# Side-chain choices in a nanobody against a DUF4926 protein

Target, a bacterial DUF4926 domain-containing protein: MRSQVSFTLFDVVTLKVDIPEEKLLRGMQGVVIDIYETPEKAYEVEFCDDEGKTISQLALLPDQVG

Starting nanobody (VHH): QVQLQESGGGLVQAGGSLRLSCAASGRVGKLLSMGWYRQAPGKEREFVATITTRDKIDYADSVKGRFTISRDNAKNTVYLQMNSLKPEDTAVYYCAADYLVPVEPGGRLFETKDYWGQGTQVTVSS

In silico complex, binder last:
Amino acid sequence: MRSQVSFTLFDVVTLKVDIPEEKLLRGMQGVVIDIYETPEKAYEVEFCDDEGKTISQLALLPDQVG
Amino acid sequence: QVQLQESGGGLVQAGGSLRLSCAASGRVGKLLSMGWYRQAPGKEREFVATITTRDKIDYADSVKGRFTISRDNAKNTVYLQMNSLKPEDTAVYYCAADYLVPVEPGGRLFETKDYWGQGTQVTVSS
Repeated sequence: MRSQVSFTLFDVVTLKVDIPEEKLLRGMQGVVIDIYETPEKAYEVEFCDDEGKTISQLALLPDQVG
Repeated sequence: QVQLQESGGGLVQAGGSLRLSCAASGRVGKLLSMGWYRQAPGKEREFVATITTRDKIDYADSVKGRFTISRDNAKNTVYLQMNSLKPEDTAVYYCAADYLVPVEPGGRLFETKDYWGQGTQVTVSS
């Protein structure tokens, strides 16, 4: 099994899956703006366009980002 | 570019209070957080307090219960209310802000950048 990389607040992460309902594609970069430990580890990630405007913000599981 | 301007520092007796302010001006990316750091002579700069744009607050243990960080509703100014000041709080206090910025205009790559003020002196006499 692959080990999970742990992220900290304000790390830039890359989406590993498409999330069409959020208009997000794999390879897009977002920033960790919060970290949840319960009920399971998750990251609140904000994705912005090239002008700095928010495209989407959502909770993602560790295996969804890299 | 972003410019951070601190104010409110000065000389105060132990047990006293000061309120620091920091205003951010200019344009760059997306603001993520603002906070305060301090550096005493001969010591490394140390974390004091941060507040994020989601209003998540964190404090260094040494200031919990004495210092309160807050931000303006306009979200470009941060404050540090410092109560029950001690001589060991004497330092230059720096405002800092973290922004998400594109690595290059129009690109798909992003990075976080931190911006710093020039600092304001706080001196607590015994």

The target site combines a hydrophobic patch on its strands (Phe10, Val12, Val31, Ile33, Cys48), the polar residues Gln29, Asp34 and Glu46, and an acidic loop carrying Asp49, Asp50 and Glu51. The binder meets it with all three binding loops, CDR1, CDR2 and CDR3. Residues are numbered sequentially along each chain, without an antibody numbering scheme.

All structures and outcomes here are computed, and none comes from an experiment. Each variant is compared with its parent sequence, the best design up to that point.

## 1. L32F

What happens when L32F puts an aromatic ring into CDR1?

Prediction: The variant ranks far worse. Binder Leu32 rests against target Phe10 and Val31, whereas the Phe32 variant cannot be placed reliably on the target. The larger, stiffer ring may not fit where leucine does.

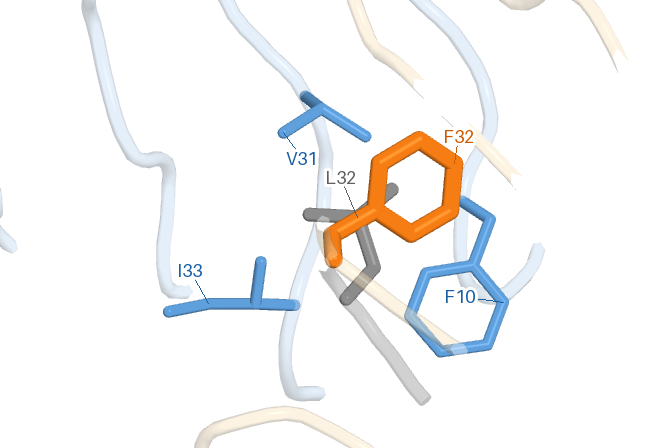
L32F is shown with the old side chain in gray, the new one in orange, and target Phe10, Val31 and Ile33 in blue. Only one of the repeated predictions is pictured each time, with dashes for its possible hydrogen bonds; the text follows the consensus of the predictions, so the two can differ.

## 2. K30Q and L109Y

How does K30Q in CDR1 fare alongside L109Y in CDR3?

Prediction: This is a large loss, with no dependable model of the complex. Binder Lys30 forms a salt bridge with target Glu46, lies against Cys48 and hydrogen-bonds to Thr54, while binder Leu109 only grazes target Gln29. Losing the positive charge is a plausible cause, but the pair cannot establish it.

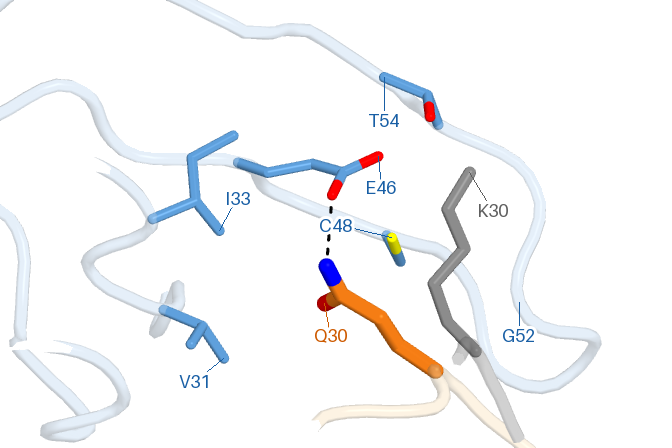
K30Q is shown near target Glu46, Cys48 and Thr54.

## 3. L109Q

What does the polar side chain of L109Q do in CDR3?

Prediction: It scores above the parent sequence and is carried forward. Both leucine and glutamine merely brush target Gln29, and binder Thr112 loses its hydrogen bond to the backbone of target Phe10. The contacts do not explain the gain.

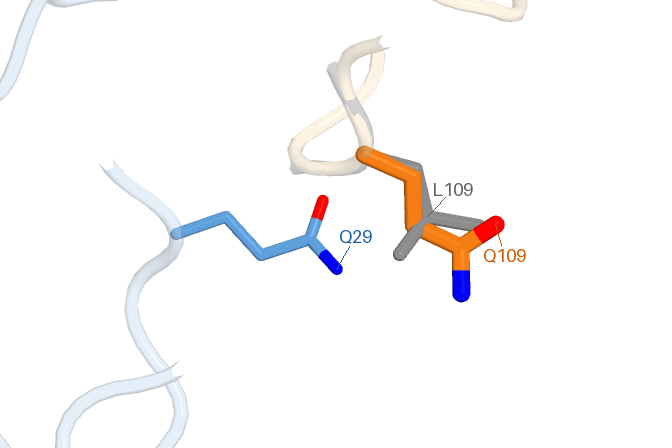
L109Q is shown beside target Gln29.

## 4. F110V

What follows when F110V shrinks a CDR3 side chain?

Prediction: The design ranks far lower. Binder Phe110 makes a backbone hydrogen bond with target Gln29 and leans on Asp49, but with valine no convincing bound arrangement emerges. The ring may help seat CDR3 in a way that a short, branched side chain cannot.

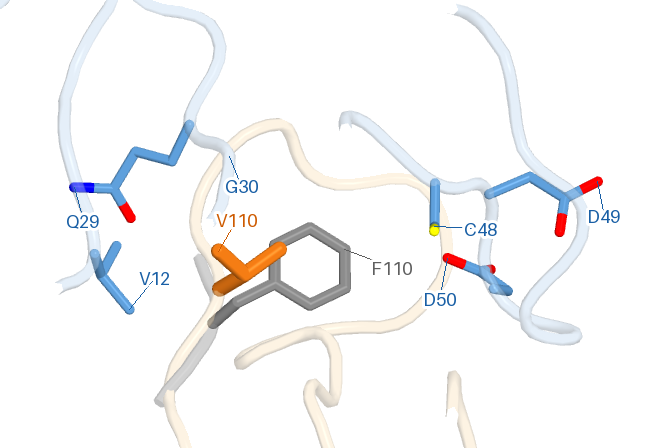
F110V appears with target Gln29, Asp49 and Asp50.

## 5. S33I

How does the added hydrophobic bulk of S33I affect CDR1?

Prediction: The ranking is about unchanged, so Ser33 stays. Either side chain touches target Phe10. Elsewhere, binder Arg108 gains a hydrogen bond to the backbone of target Arg26, while binder Lys56 loses its salt bridge to target Asp34 and binder Thr112 loses its packing against target Phe10. These shifts may offset one another.

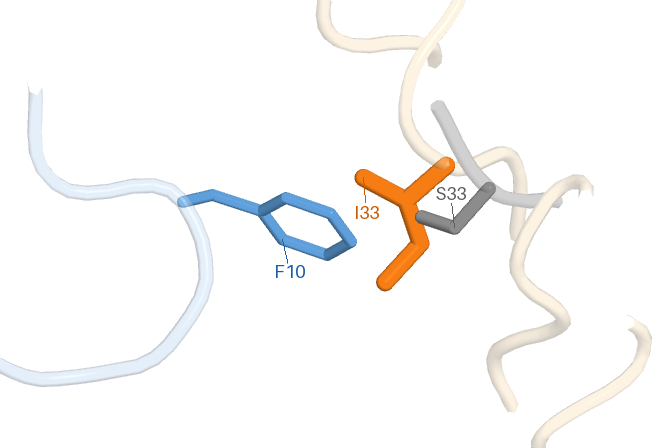
S33I is shown next to target Phe10.

## 6. D98I

What comes of exchanging a CDR3 acid for a hydrocarbon through D98I?

Prediction: This is a gain, and Ile98 joins Gln109 in the parent sequence. Binder Asp98 makes only glancing contact with target Phe10, whereas isoleucine settles against it. Binder Phe110 also picks up target Asp50. A nonpolar side chain probably suits the target's aromatic ring better than a carboxylate, which is costly to shield from water.

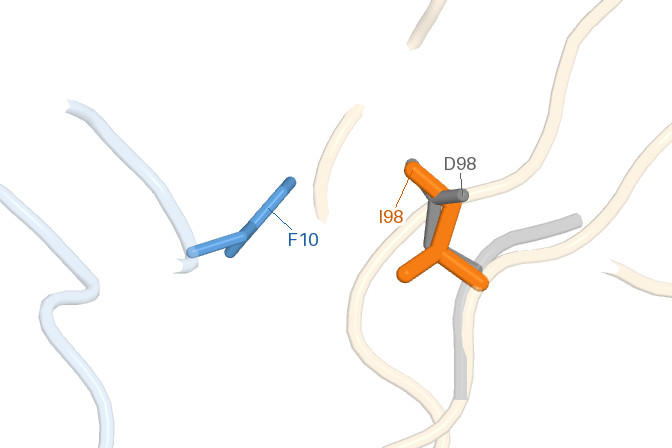
D98I is drawn with target Phe10.

## 7. R27N and Q109L

Where does R27N in CDR1 rank when combined with the reversal Q109L?

Prediction: It falls far below the parent sequence. Binder Arg27 hydrogen-bonds to the backbone of target Glu51, while the shorter, neutral asparagine holds no lasting contact. Binder Gln109, by now nestled against target Gln29, gives way to a leucine that hardly reaches it, and binder Phe110 loses target Asp50. Either change could be responsible on this evidence.

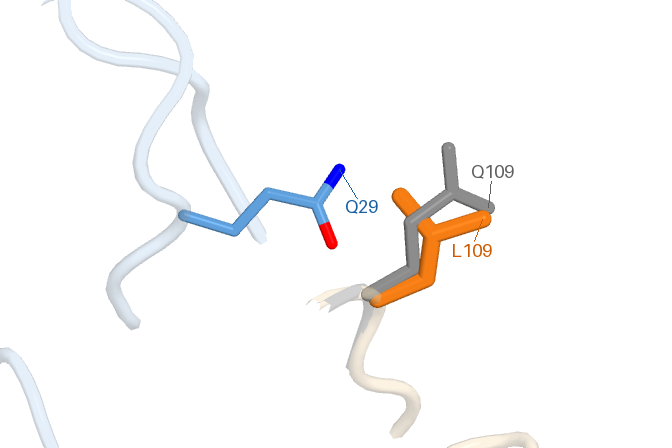
Q109L is shown beside target Gln29.

## 8. F110W

What happens when F110W enlarges the ring in CDR3?

Prediction: The result is a large loss. Binder Trp110 keeps the backbone hydrogen bond with target Gln29 but trades Asp49 and Asp50 for Val12. Binder Leu100 loses target Cys48, and binder Pro102 and Gly106 both lose target Asp50. Although binder Thr112 regains its hydrogen bond to target Phe10, the bigger ring seems to pry CDR3 away from the acidic loop.

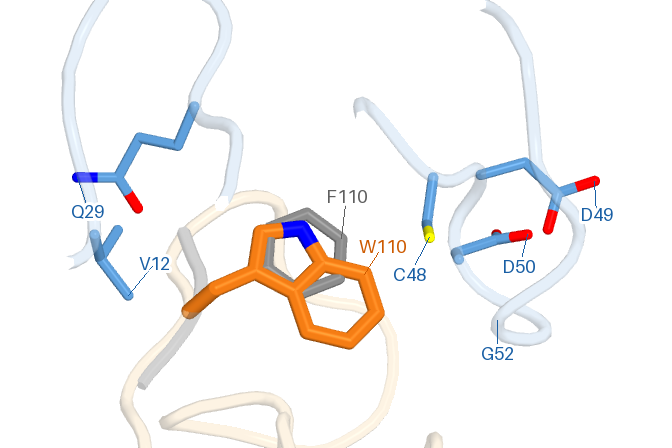
F110W appears among target Val12, Gln29, Asp49 and Asp50.

## 9. S33G and I98L

What is the joint effect of S33G in CDR1 and I98L in CDR3?

Prediction: The variant ranks worse. Binder Leu98 meets target Phe10 as isoleucine does, but Gly33 lacks serine's contact with that ring, and binder Thr112 also slips off it. Thinner packing around target Phe10 may be the cause, though neither change is tested alone.

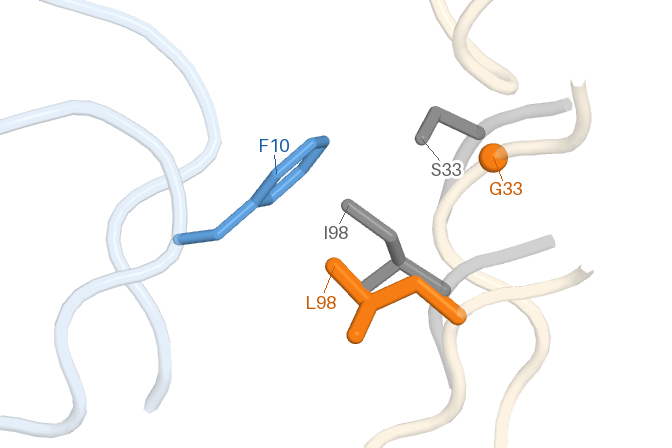
S33G and I98L are shown with target Phe10.

## 10. V28R and F110W

How does F110W fare when V28R in CDR1 accompanies it?

Prediction: The pair scores below the parent sequence. Binder Trp110 again shifts to target Val12, and CDR3 sheds the same contacts with target Cys48, Asp49 and Asp50. The loss is smaller than with F110W alone, for no evident reason, since neither valine nor arginine at binder position 28 holds a steady contact with the target.

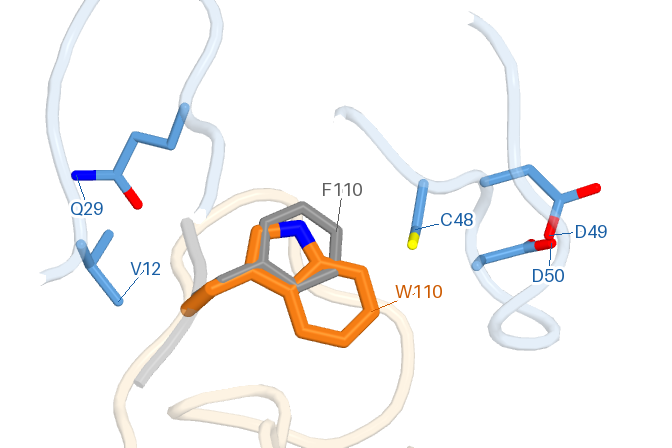
F110W is drawn with target Val12, Cys48, Asp49 and Asp50.

## 11. Q109L

What does Q109L do by itself?

Prediction: It ranks about level, and Gln109 is retained. Leucine loosens the contact with target Gln29 at little apparent cost. Because variant 7 has the same parent sequence, its large loss now points to R27N, suggesting that the long, positive binder Arg27 matters beside the acidic loop.

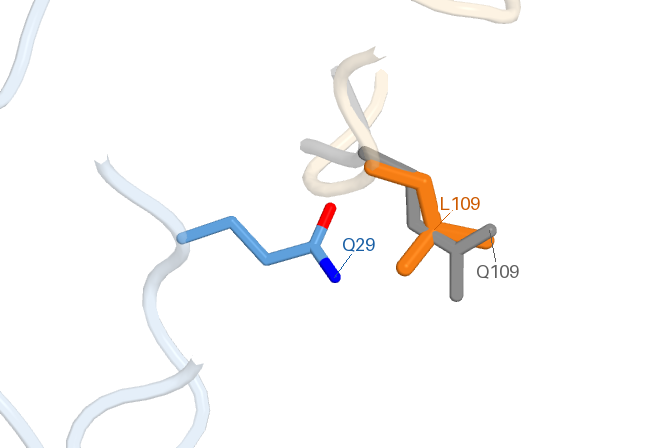
Q109L appears next to target Gln29.

## 12. L100F and R108G

How do two CDR3 changes, L100F and R108G, perform together?

Prediction: They rank higher, and both enter the parent sequence. Binder Leu100 covers target Val31 and Cys48, and phenylalanine extends that coverage to Val12 and Gly30. Binder position 108 skims target Gln29 before and after, while binder Phe110 loses target Asp50. A flat ring spreading over the hydrophobic patch is a reasonable explanation, but the flexibility of glycine could also contribute.

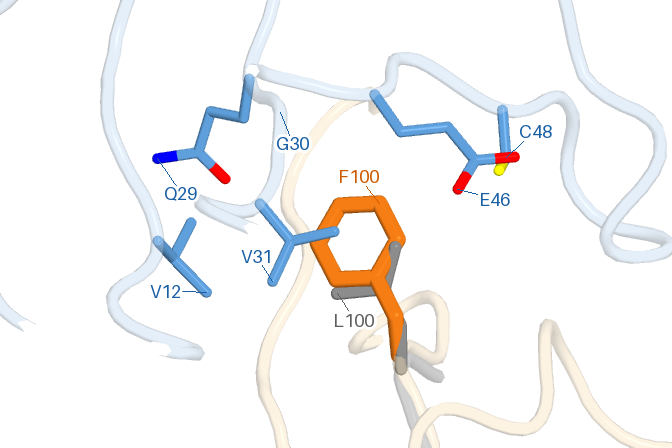
L100F is shown with target Val12, Gly30, Val31 and Cys48.

## 13. L32Y

What follows when L32Y gives CDR1 a ring bearing a hydroxyl?

Prediction: The variant ranks lower. Binder Tyr32 keeps leucine's contacts with target Phe10 and Val31, reaches Ile33 and Glu46, and hydrogen-bonds to the latter. Binder Thr112 gains a hydrogen bond to the backbone of target Phe10, but binder Lys30 comes off target Cys48. Together with L32F, this suggests that a ring crowds the position, at a cost that extra contacts do not repay.

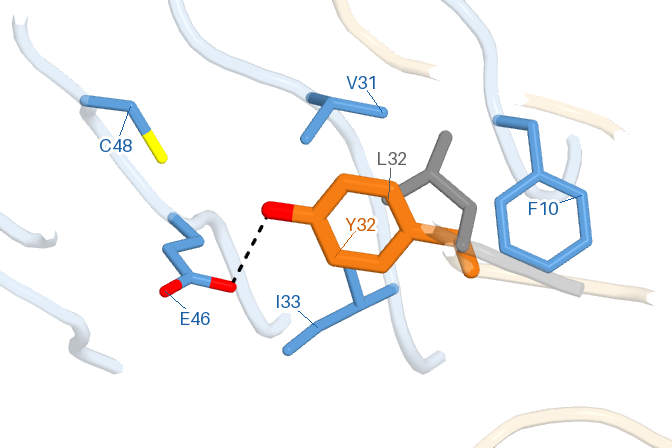
L32Y appears among target Phe10, Val31, Ile33 and Glu46.

## 14. K30R

Does it matter if K30R swaps one positive CDR1 residue for another?

Prediction: The two rank about equally, so Lys30 stays. Arginine preserves the salt bridge to target Glu46, the hydrogen bond to Thr54 and the contacts with Cys48 and Gly52, and adds packing against Glu46. Either long, positive side chain appears to serve.

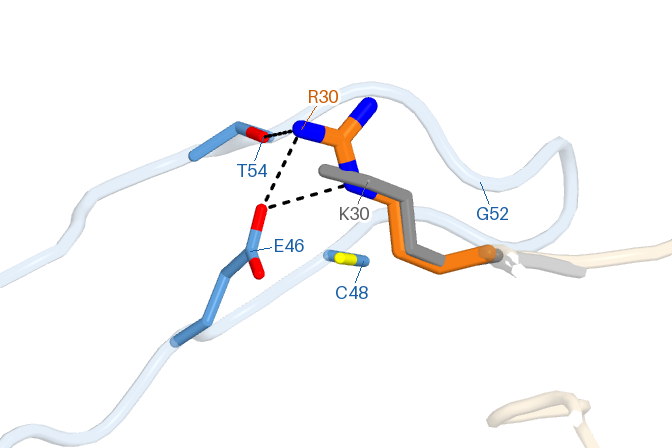
K30R is drawn with target Glu46, Cys48, Gly52 and Thr54.

## 15. G29E and R54K

What results from G29E in CDR1 together with R54K in CDR2?

Prediction: The outcome is a loss. Binder Arg54 lies along target Ile33 and forms a salt bridge with Asp34, whereas lysine loses that bridge and only brushes target Ile33 and Gln57. Binder Gly29 lightly touches target Asp50, Glu51 and Gly52, but glutamate makes no persistent contact. Repulsion from the acidic loop, the missing bridge, or both may be at work.

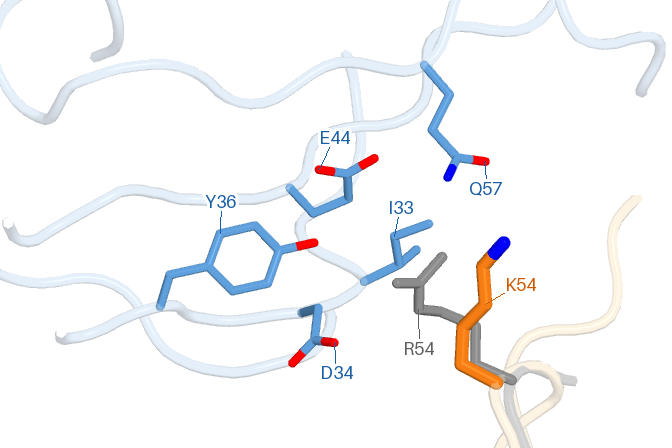
R54K is shown near target Ile33, Asp34 and Gln57.

## 16. P105V

How does CDR3 respond when P105V removes a proline?

Prediction: The ranking hardly moves, and Pro105 remains. Valine sits against target Asp50, which proline only grazes. A hydrocarbon probably earns little from touching a charged loop residue.

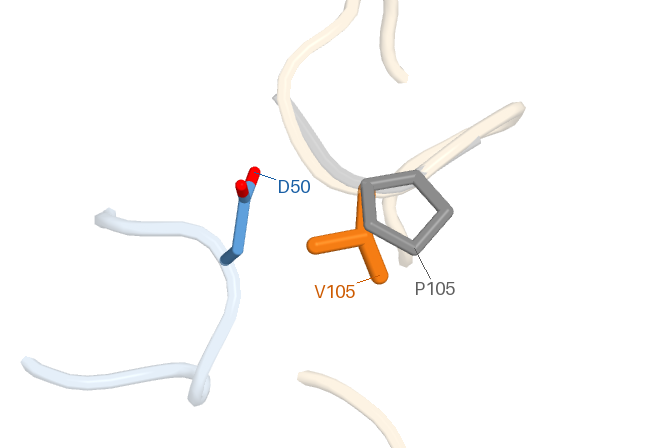
P105V appears beside target Asp50.

## 17. F110L

What happens when F110L replaces the ring with a medium-sized hydrophobic side chain?

Prediction: The design scores far below the parent sequence. Binder Leu110 retains the backbone hydrogen bond with target Gln29 but loses the packing against Asp49. With valine and tryptophan also faring badly, this position seems to need the particular size and shape of phenylalanine.

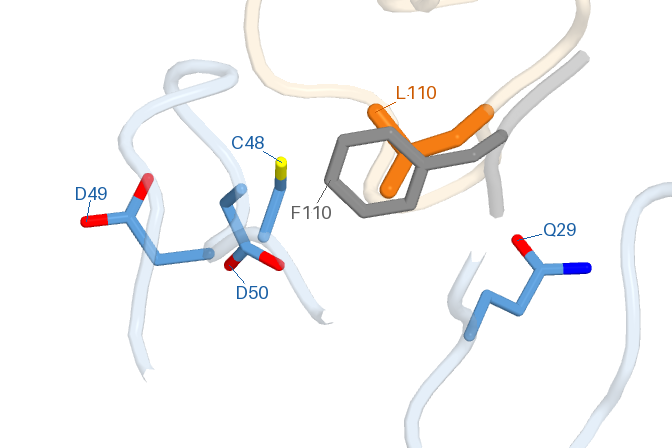
F110L is shown with target Gln29, Cys48, Asp49 and Asp50.

## 18. S33M

What does the long, flexible side chain of S33M do in CDR1?

Prediction: It roughly ties with the parent sequence, which keeps Ser33. Methionine contacts target Phe10 just as serine does. As with isoleucine, extra bulk here finds no additional partner.

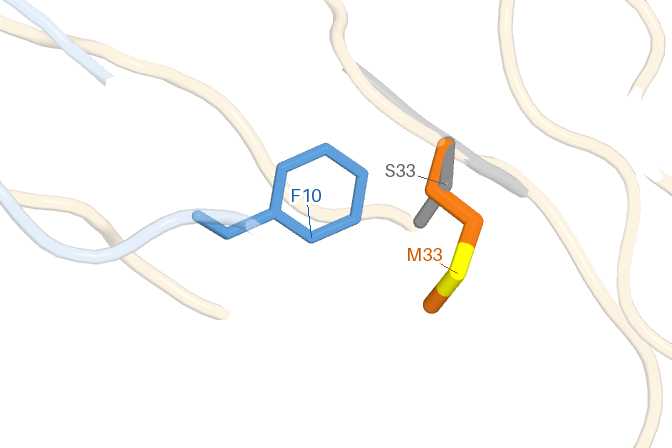
S33M is drawn next to target Phe10.

## The resulting design

The best design overall carries D98I, L100F, R108G and L109Q, and its predicted ranking is far better than that of the start. In its confidently modelled interface, binder Gln109 hydrogen-bonds to target Gln29.

Final sequence: QVQLQESGGGLVQAGGSLRLSCAASGRVGKLLSMGWYRQAPGKEREFVATITTRDKIDYADSVKGRFTISRDNAKNTVYLQMNSLKPEDTAVYYCAAIYFVPVEPGGGQFETKDYWGQGTQVTVSS

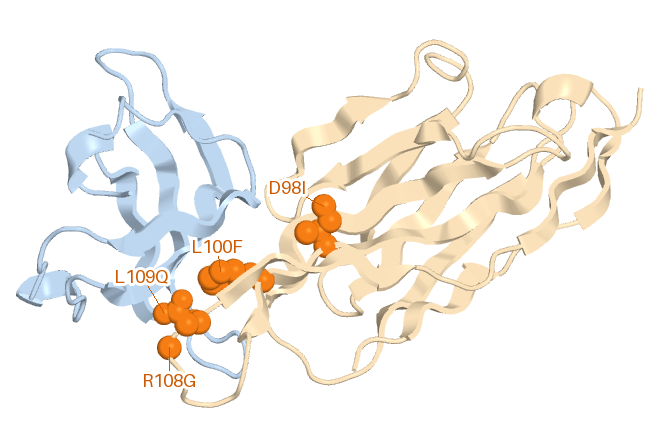
The whole final complex shows the target in pale blue and the binder in pale orange, with side chains that differ from the start as orange spheres.

## What this target wants from a binder

The predictions favor well-fitted nonpolar side chains over the target's strands. Binder Leu32 and Ile98 meet target Phe10, supported by binder Ser33, Thr52 and Thr112. Binder Phe100, tested only together with Gly108, covers the patch around target Val31. Binder Phe110 sits between target Gln29 and Asp49, while binder Pro102 and Gly106 engage target Asp50.

Around that core, the favored designs answer the target's acids with long, positive side chains. Lysine or arginine at binder position 30 pairs with target Glu46, binder Arg54 and Lys56 pair with target Asp34, and arginine appears preferable to asparagine at binder position 27.

There is latitude for isoleucine or methionine at binder position 33 and valine at 105, while the advantage of glutamine at 109 depends on the parent sequence. The predictions disfavor the pairs K30Q with L109Y, S33G with I98L, and G29E with R54K. Most clearly, they argue against aspartate at binder position 98, phenylalanine or tyrosine at 32, and every tested replacement of Phe110, whether smaller or larger.